# Designing a minibinder against a Nocardioides HEPN domain protein

The target is a SAV-6107-like HEPN domain-containing protein from Nocardioides, and the sequence used here may be just one domain of it.

Target sequence: MSTLPPALSSALQALDHALDSPRRSGVALGNWRWVVRQRITQVREGLVGEAAGSDDGWLAARGGAAFRERNALLARLGTLGPQVLETPDVEATRVEAKRLVLDIHRHVQQTHDRTPRGGRLEHDGAE

The site is a mostly helical surface. It combines the target's nonpolar Trp34, Val48, Trp58, Leu74, Pro82 and Leu85 with its charged Arg37, Arg44, Glu45, Arg70 and Glu86. The binder has 65 residues and meets this surface with two helices.

Starting binder: NEESNGALMLLEEDLRSNQRKLKRAEKAGKKELAFEYSEWVKKTEKAIERVKKRIAREEAEEAAA

All structures and binding changes here are computed, and none is confirmed by measurement. Each mutant is made from, and compared with, the best design so far. Replacements come in pairs, which limits what can be attributed to either one.

## Helix 2 and its flanking contacts

Under E36W and K43G, interaction with the target is predicted to be favoured. The binder's Glu36 forms a salt bridge and a backbone hydrogen bond with target Arg44 and rests against Leu74. Trp36 gives up those bonds and spreads across target Val48, Asn71 and Leu74, a largely nonpolar patch that plausibly suits an indole ring. Gly43 loses the lysine's contact with target Gly78 and only grazes Pro82. Both replacements are carried forward, though their separate contributions are unknown.

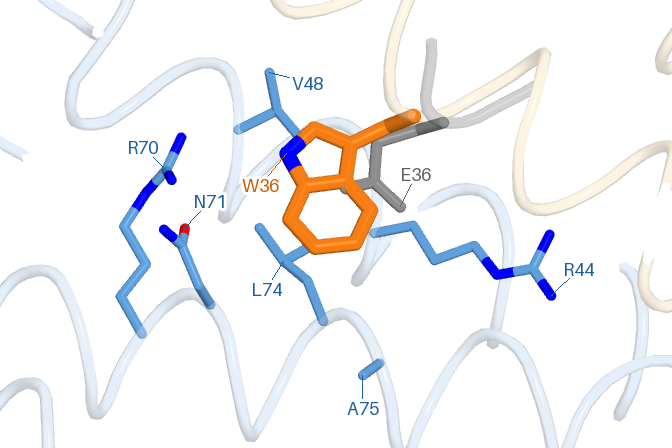
E36W near target Arg44, Val48, Asn71 and Leu74, with the old side chain gray, the new one orange and target residues blue. Throughout, dashed lines are the polar contacts of just the one model drawn; a bond that most other predictions lack is treated as absent in the text.

The K31L and R54Q mutant shows a large loss in predicted affinity. The binder's Lys31 only brushes target Trp58, whereas its Arg54 holds target Glu86 through a salt bridge and a backbone hydrogen bond. Glutamine is shorter and uncharged, making R54Q the likelier culprit, but the mutant cannot be placed reliably on the target, so its contacts are unknown.

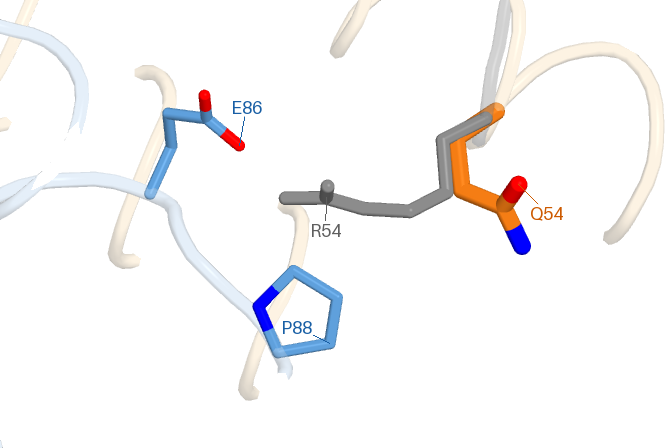
R54Q near target Glu86 and Pro88, with the mutant laid onto the earlier design's pose.

L11M with Y37N likely makes a looser binder than the best design so far, by prediction. The binder's Leu11 nestles against target Pro82, Leu85 and Glu86, of which Met11 keeps only Leu85. Its Tyr37 lies against target Glu45 and hydrogen-bonds to it, while the smaller Asn37 bonds to Arg44 instead. Lost packing at either position could explain the result.

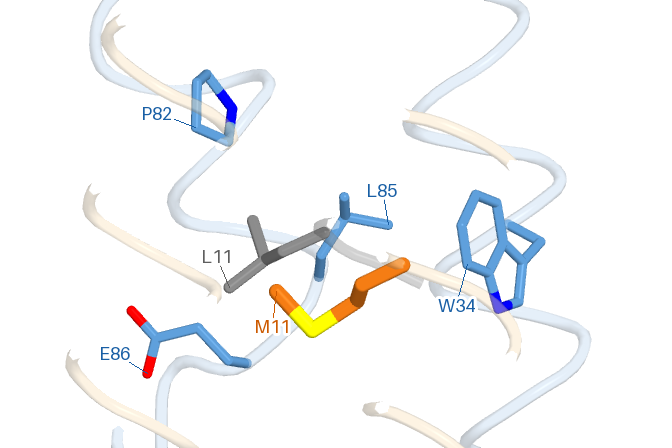
L11M beside target Trp34, Pro82, Leu85 and Glu86.

Two helix 2 replacements, K31A and A47M, are predicted to weaken binding. Ala31 loses only a marginal contact. The binder's Ala47 sits against target Pro82, and Met47 reaches further, to Gln83 and Glu86. Meanwhile, Glu86 loses its salt bridge to binder Arg50 and its backbone hydrogen bond to binder Arg54. The extra bulk appears to disturb a useful polar network.

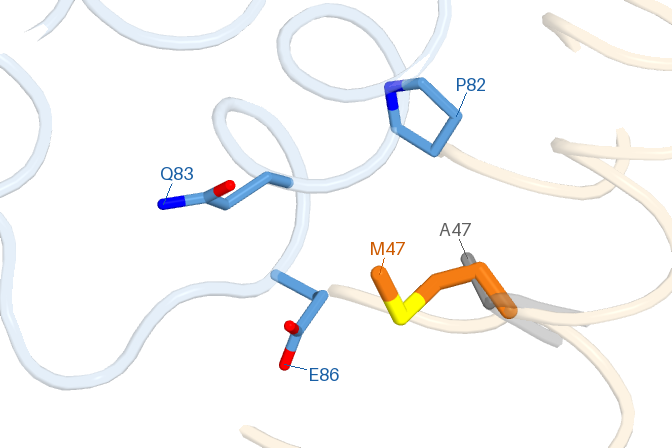
A47M beside target Pro82, Gln83 and Glu86.

## The two ends of the site, around target Arg70 and Glu86

The E3S and E32Q mutant may well bind less tightly than the best design so far, according to the prediction. The binder's Glu3 hardly meets the target, and Ser3 makes no lasting contact. Its Glu32 pairs with target Arg70 and packs against Val48 and Trp58, whereas Gln32 offers just a hydrogen bond to Arg70. Since glutamine is similar in size, the missing charge is a reasonable suspect.

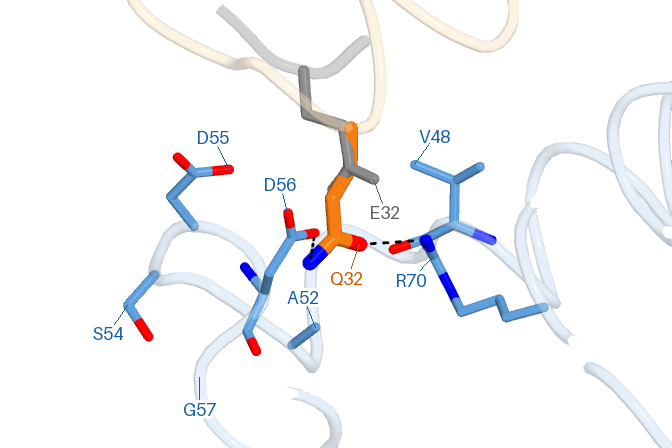
E32Q near target Val48, Asp55 and Arg70.

As a result of L11R and T44R, predicted affinity falls sharply. No dependable pose emerges, so only the earlier contacts offer clues. The binder's Leu11 lies on target Pro82, Leu85 and Glu86, and its Thr44 just reaches Pro82. Long, charged side chains at both positions probably fit this partly nonpolar patch poorly.

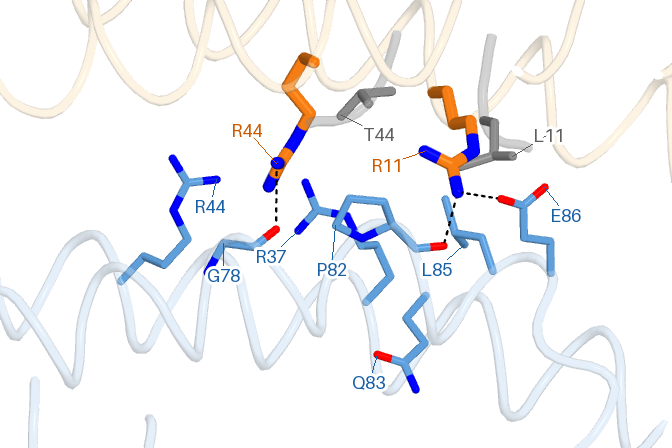
L11R and T44R near target Arg37, Arg44, Pro82, Leu85 and Glu86.

Under E32W and R50N, the modelled interaction is strongly disfavoured. The binder's Trp32 finds new packing on target Ala51, Ala52, Phe67, Asn71 and Leu74, but cannot replace the glutamate's salt bridge to Arg70. Asn50 likewise loses the arginine's bridge to target Glu86. Added nonpolar contact does not seem to repay the loss of charge pairs at both ends of the site.

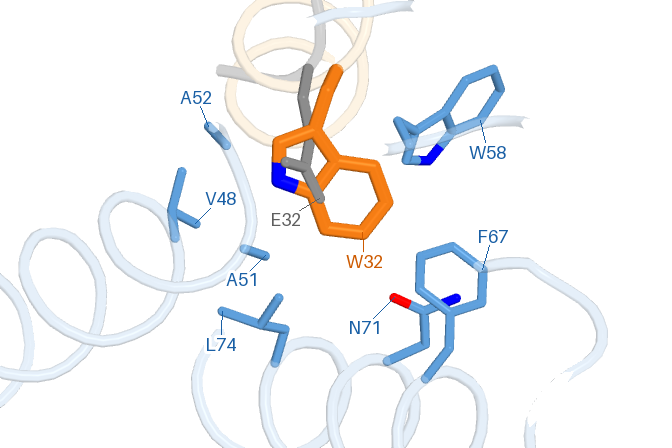
E32W among target Ala51, Ala52, Phe67, Asn71 and Leu74.

## The centre, around target Arg44 and Gly78

The N18D and W40F mutant brings a large gain in predicted affinity. The binder's Asn18 only skims target Arg37 and Arg44, while the negatively charged Asp18 forms a salt bridge with Arg44. The binder's Trp40 packs against Arg44 alone, but the smaller Phe40 also settles onto target Leu74 and Gly78, and binder Trp36 now reaches Ala75. Better charge pairing and a closer fit may both contribute. This becomes the best design so far, carrying E36W, K43G, N18D and W40F.

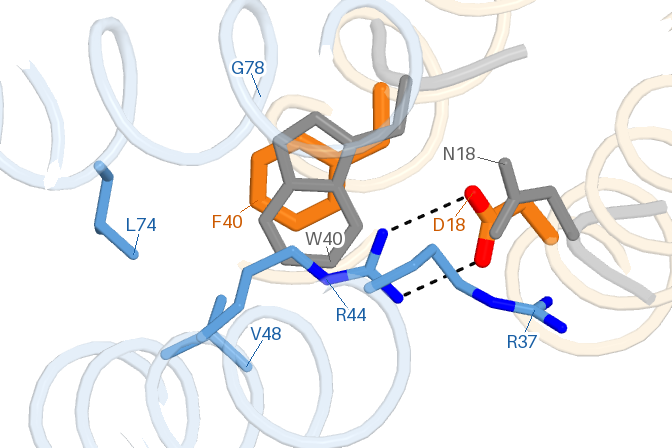
W40F and N18D near target Arg37, Arg44, Leu74 and Gly78.

F40W with A47H likely makes a much looser binder, by prediction. The restored Trp40 keeps the phenylalanine's partners and adds a hydrogen bond to the backbone of target Leu74. His47 extends beyond target Pro82 to Gln83 and hydrogen-bonds to Glu86. These added contacts do not explain the loss, although both replacements introduce bulk that may fit badly.

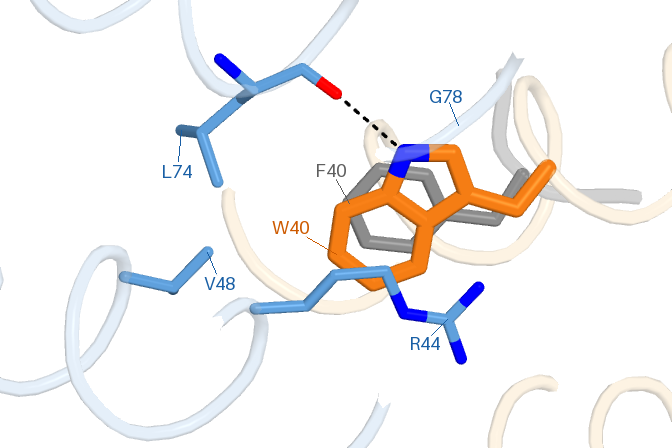
F40W beside target Arg44, Val48, Leu74 and Gly78.

The lysine replacements F35K and G43K are predicted to leave binding about as it is. Neither Phe35 nor Lys35 of the binder holds a steady contact here. Where Gly43 skims the surface, Lys43 lies against target Gly78 and Thr79 and hydrogen-bonds to the latter, while binder Phe40 loses touch with Leu74. Glycine therefore seems dispensable at position 43, but with no gain the best design so far stays unchanged.

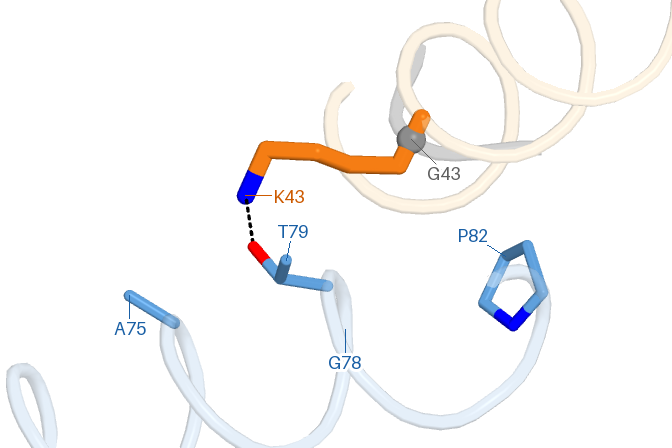
G43K beside target Ala75, Gly78, Thr79 and Pro82.

The A7L and F40Y mutant may well bind far less tightly than the best design so far, according to the prediction. The binder's Ala7 touches target Glu86, whereas Leu7 meets Leu85. Tyr40 still packs on target Arg44 and Gly78, but trades packing on Leu74 for a hydrogen bond to its backbone. The added hydroxyl may keep the ring from seating well, though Leu7 could share the blame.

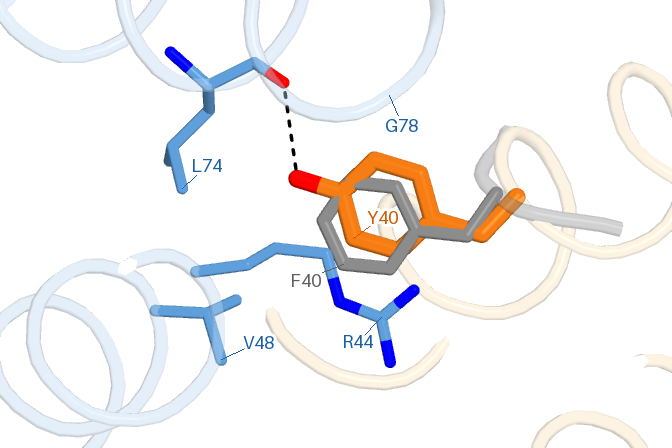
F40Y beside target Arg44, Val48, Leu74 and Gly78.

As a result of D18E and F40Y, predicted affinity drops steeply. The binder's Glu18 preserves the aspartate's salt bridge to target Arg44, while Tyr40 again loses the packing on Leu74. Two large losses with different partners point toward the tyrosine, although it is never tested alone.

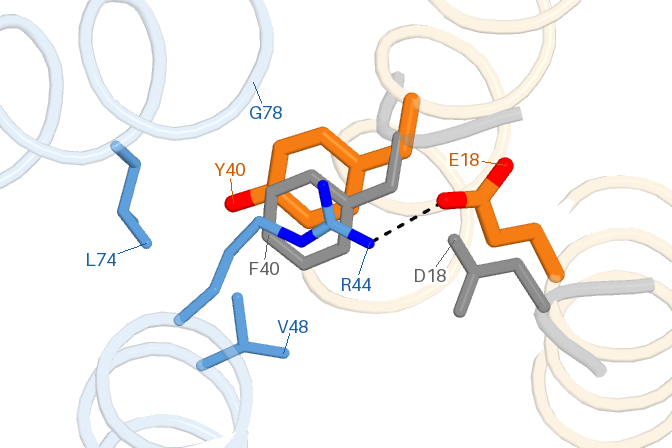
F40Y and D18E near target Arg44, Val48, Leu74 and Gly78.

## Around the centre: target Glu45, Asn71, Glu86 and Arg70

Under Y37D and A47K, the computed interaction is heavily disfavoured. The binder's Asp37 abandons the tyrosine's contacts with target Glu45 and pairs with Arg44, while binder Asp18 switches from Arg44 to target Arg37. Lys47 reaches past target Pro82 to Gln83 and bridges to Glu86, which loses its bridge to binder Arg50. The new charges seem to take over existing partners, at the cost of the tyrosine's packing.

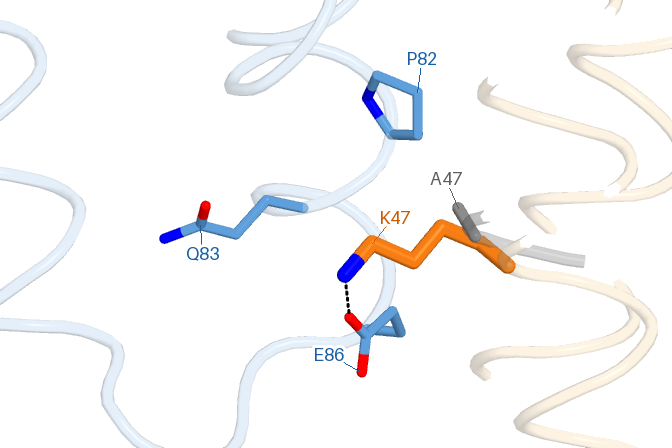
A47K beside target Pro82, Gln83 and Glu86.

The D18L and W36Q mutant shows essentially no change in predicted affinity. The binder's Leu18 loses the salt bridge and only grazes target Arg44. Gln36 gives up the tryptophan's packing on target Val48 and Ala75, but keeps Leu74 and hydrogen-bonds to Asn71. Binder Glu3 also gains a bridge to target Arg33, which may compensate. Neither Asp18 nor Trp36 appears essential, hinting that Phe40 matters more in the earlier large gain. Both stay in the best design so far.

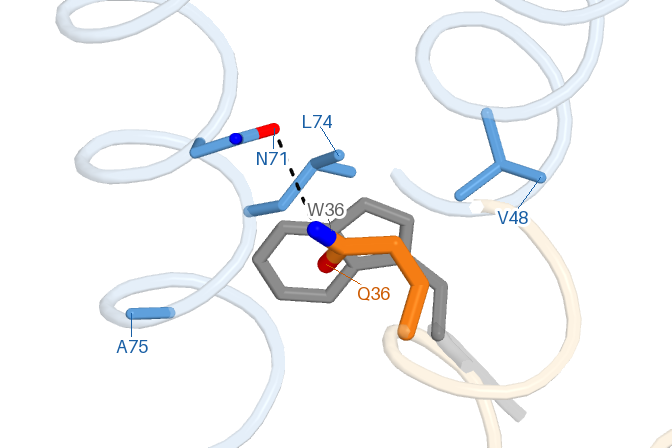
W36Q beside target Val48, Asn71, Leu74 and Ala75.

L11I with R50K likely makes a looser binder, by prediction, although both replacements are conservative. The binder's Ile11 keeps target Leu85 and Glu86 but loses Pro82, as methionine does at this position. Lys50 retains the arginine's salt bridge to Glu86. The missing proline contact suggests that leucine's shape matters, though lysine may also be a poorer partner than arginine.

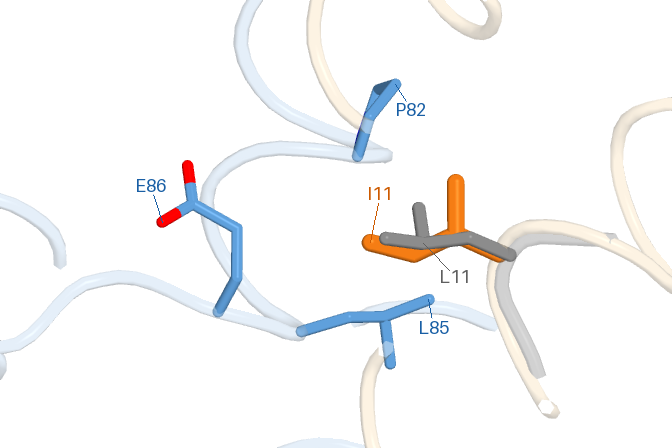
L11I beside target Pro82, Leu85 and Glu86.

A loop replacement, K30Y, together with E32D, is predicted to leave binding much the same. The binder's Lys30 only brushes target Asp55, and Tyr30 makes no stable contact. Asp32 loses the glutamate's packing on target Trp58 but keeps the bridge to Arg70. Set beside the glutamine and tryptophan mutants, this suggests that charge matters more than packing at position 32. Neither replacement is kept.

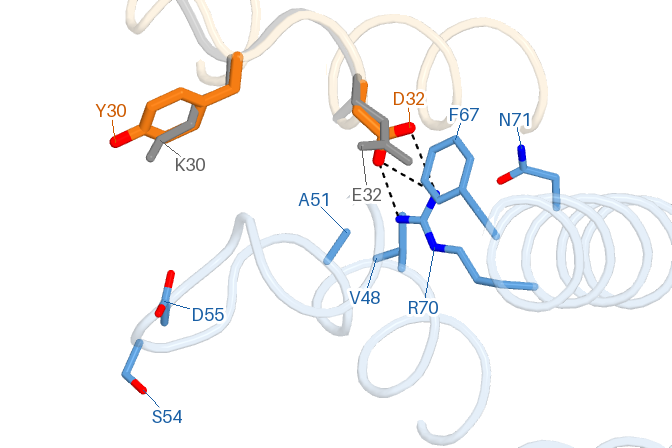
E32D and K30Y near target Val48, Asp55, Phe67 and Arg70.

## The whole interface

The best design overall carries N18D, E36W, W40F and K43G. Its predicted binding is far better than that of the starting design, and its interface is modelled with confidence.

Final binder: NEESNGALMLLEEDLRSDQRKLKRAEKAGKKELAFWYSEFVKGTEKAIERVKKRIAREEAEEAAA

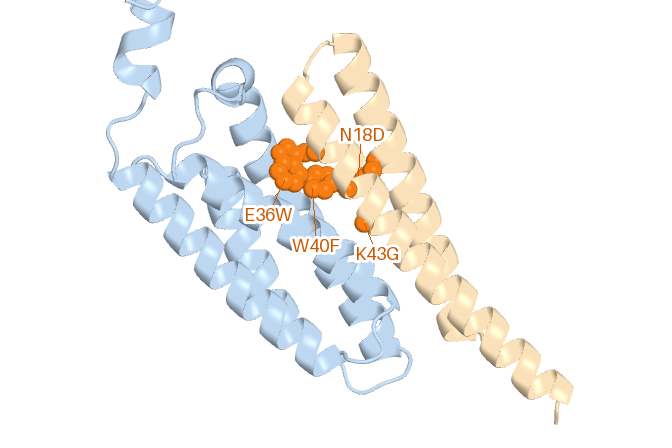
The final complex, with the target pale blue, the binder pale orange and side chains that differ from the start as orange spheres.

At the centre, the predictions favour phenylalanine at binder position 40, against target Arg44, Leu74 and Gly78. Beside it, position 36 can use tryptophan for packing or glutamine for a hydrogen bond to Asn71. They also favour binder Leu11 on target Pro82 and Leu85, binder Tyr37 on target Glu45, and a small residue such as alanine at position 47.

Around this packing, the predictions favour complementary charges: an acidic binder residue at 32 for target Arg70, and arginines at 50 and 54 for target Glu86. Binder Asp18 suits target Arg44 but seems replaceable, and positions 30, 35 and 43 look tolerant. The binder's Leu10 on target Trp34 and Leu85, and its Asp14 on target Arg37, also form part of the interface but are untested.

Within the limits of paired replacements, the predictions argue against larger rings at 40, bulk at 47, substitutes for Leu11, short polar residues at 37, and removing the charges at 32, 50 or 54. On this target, new contacts often accompany weaker predicted binding, so each must be weighed against what it displaces.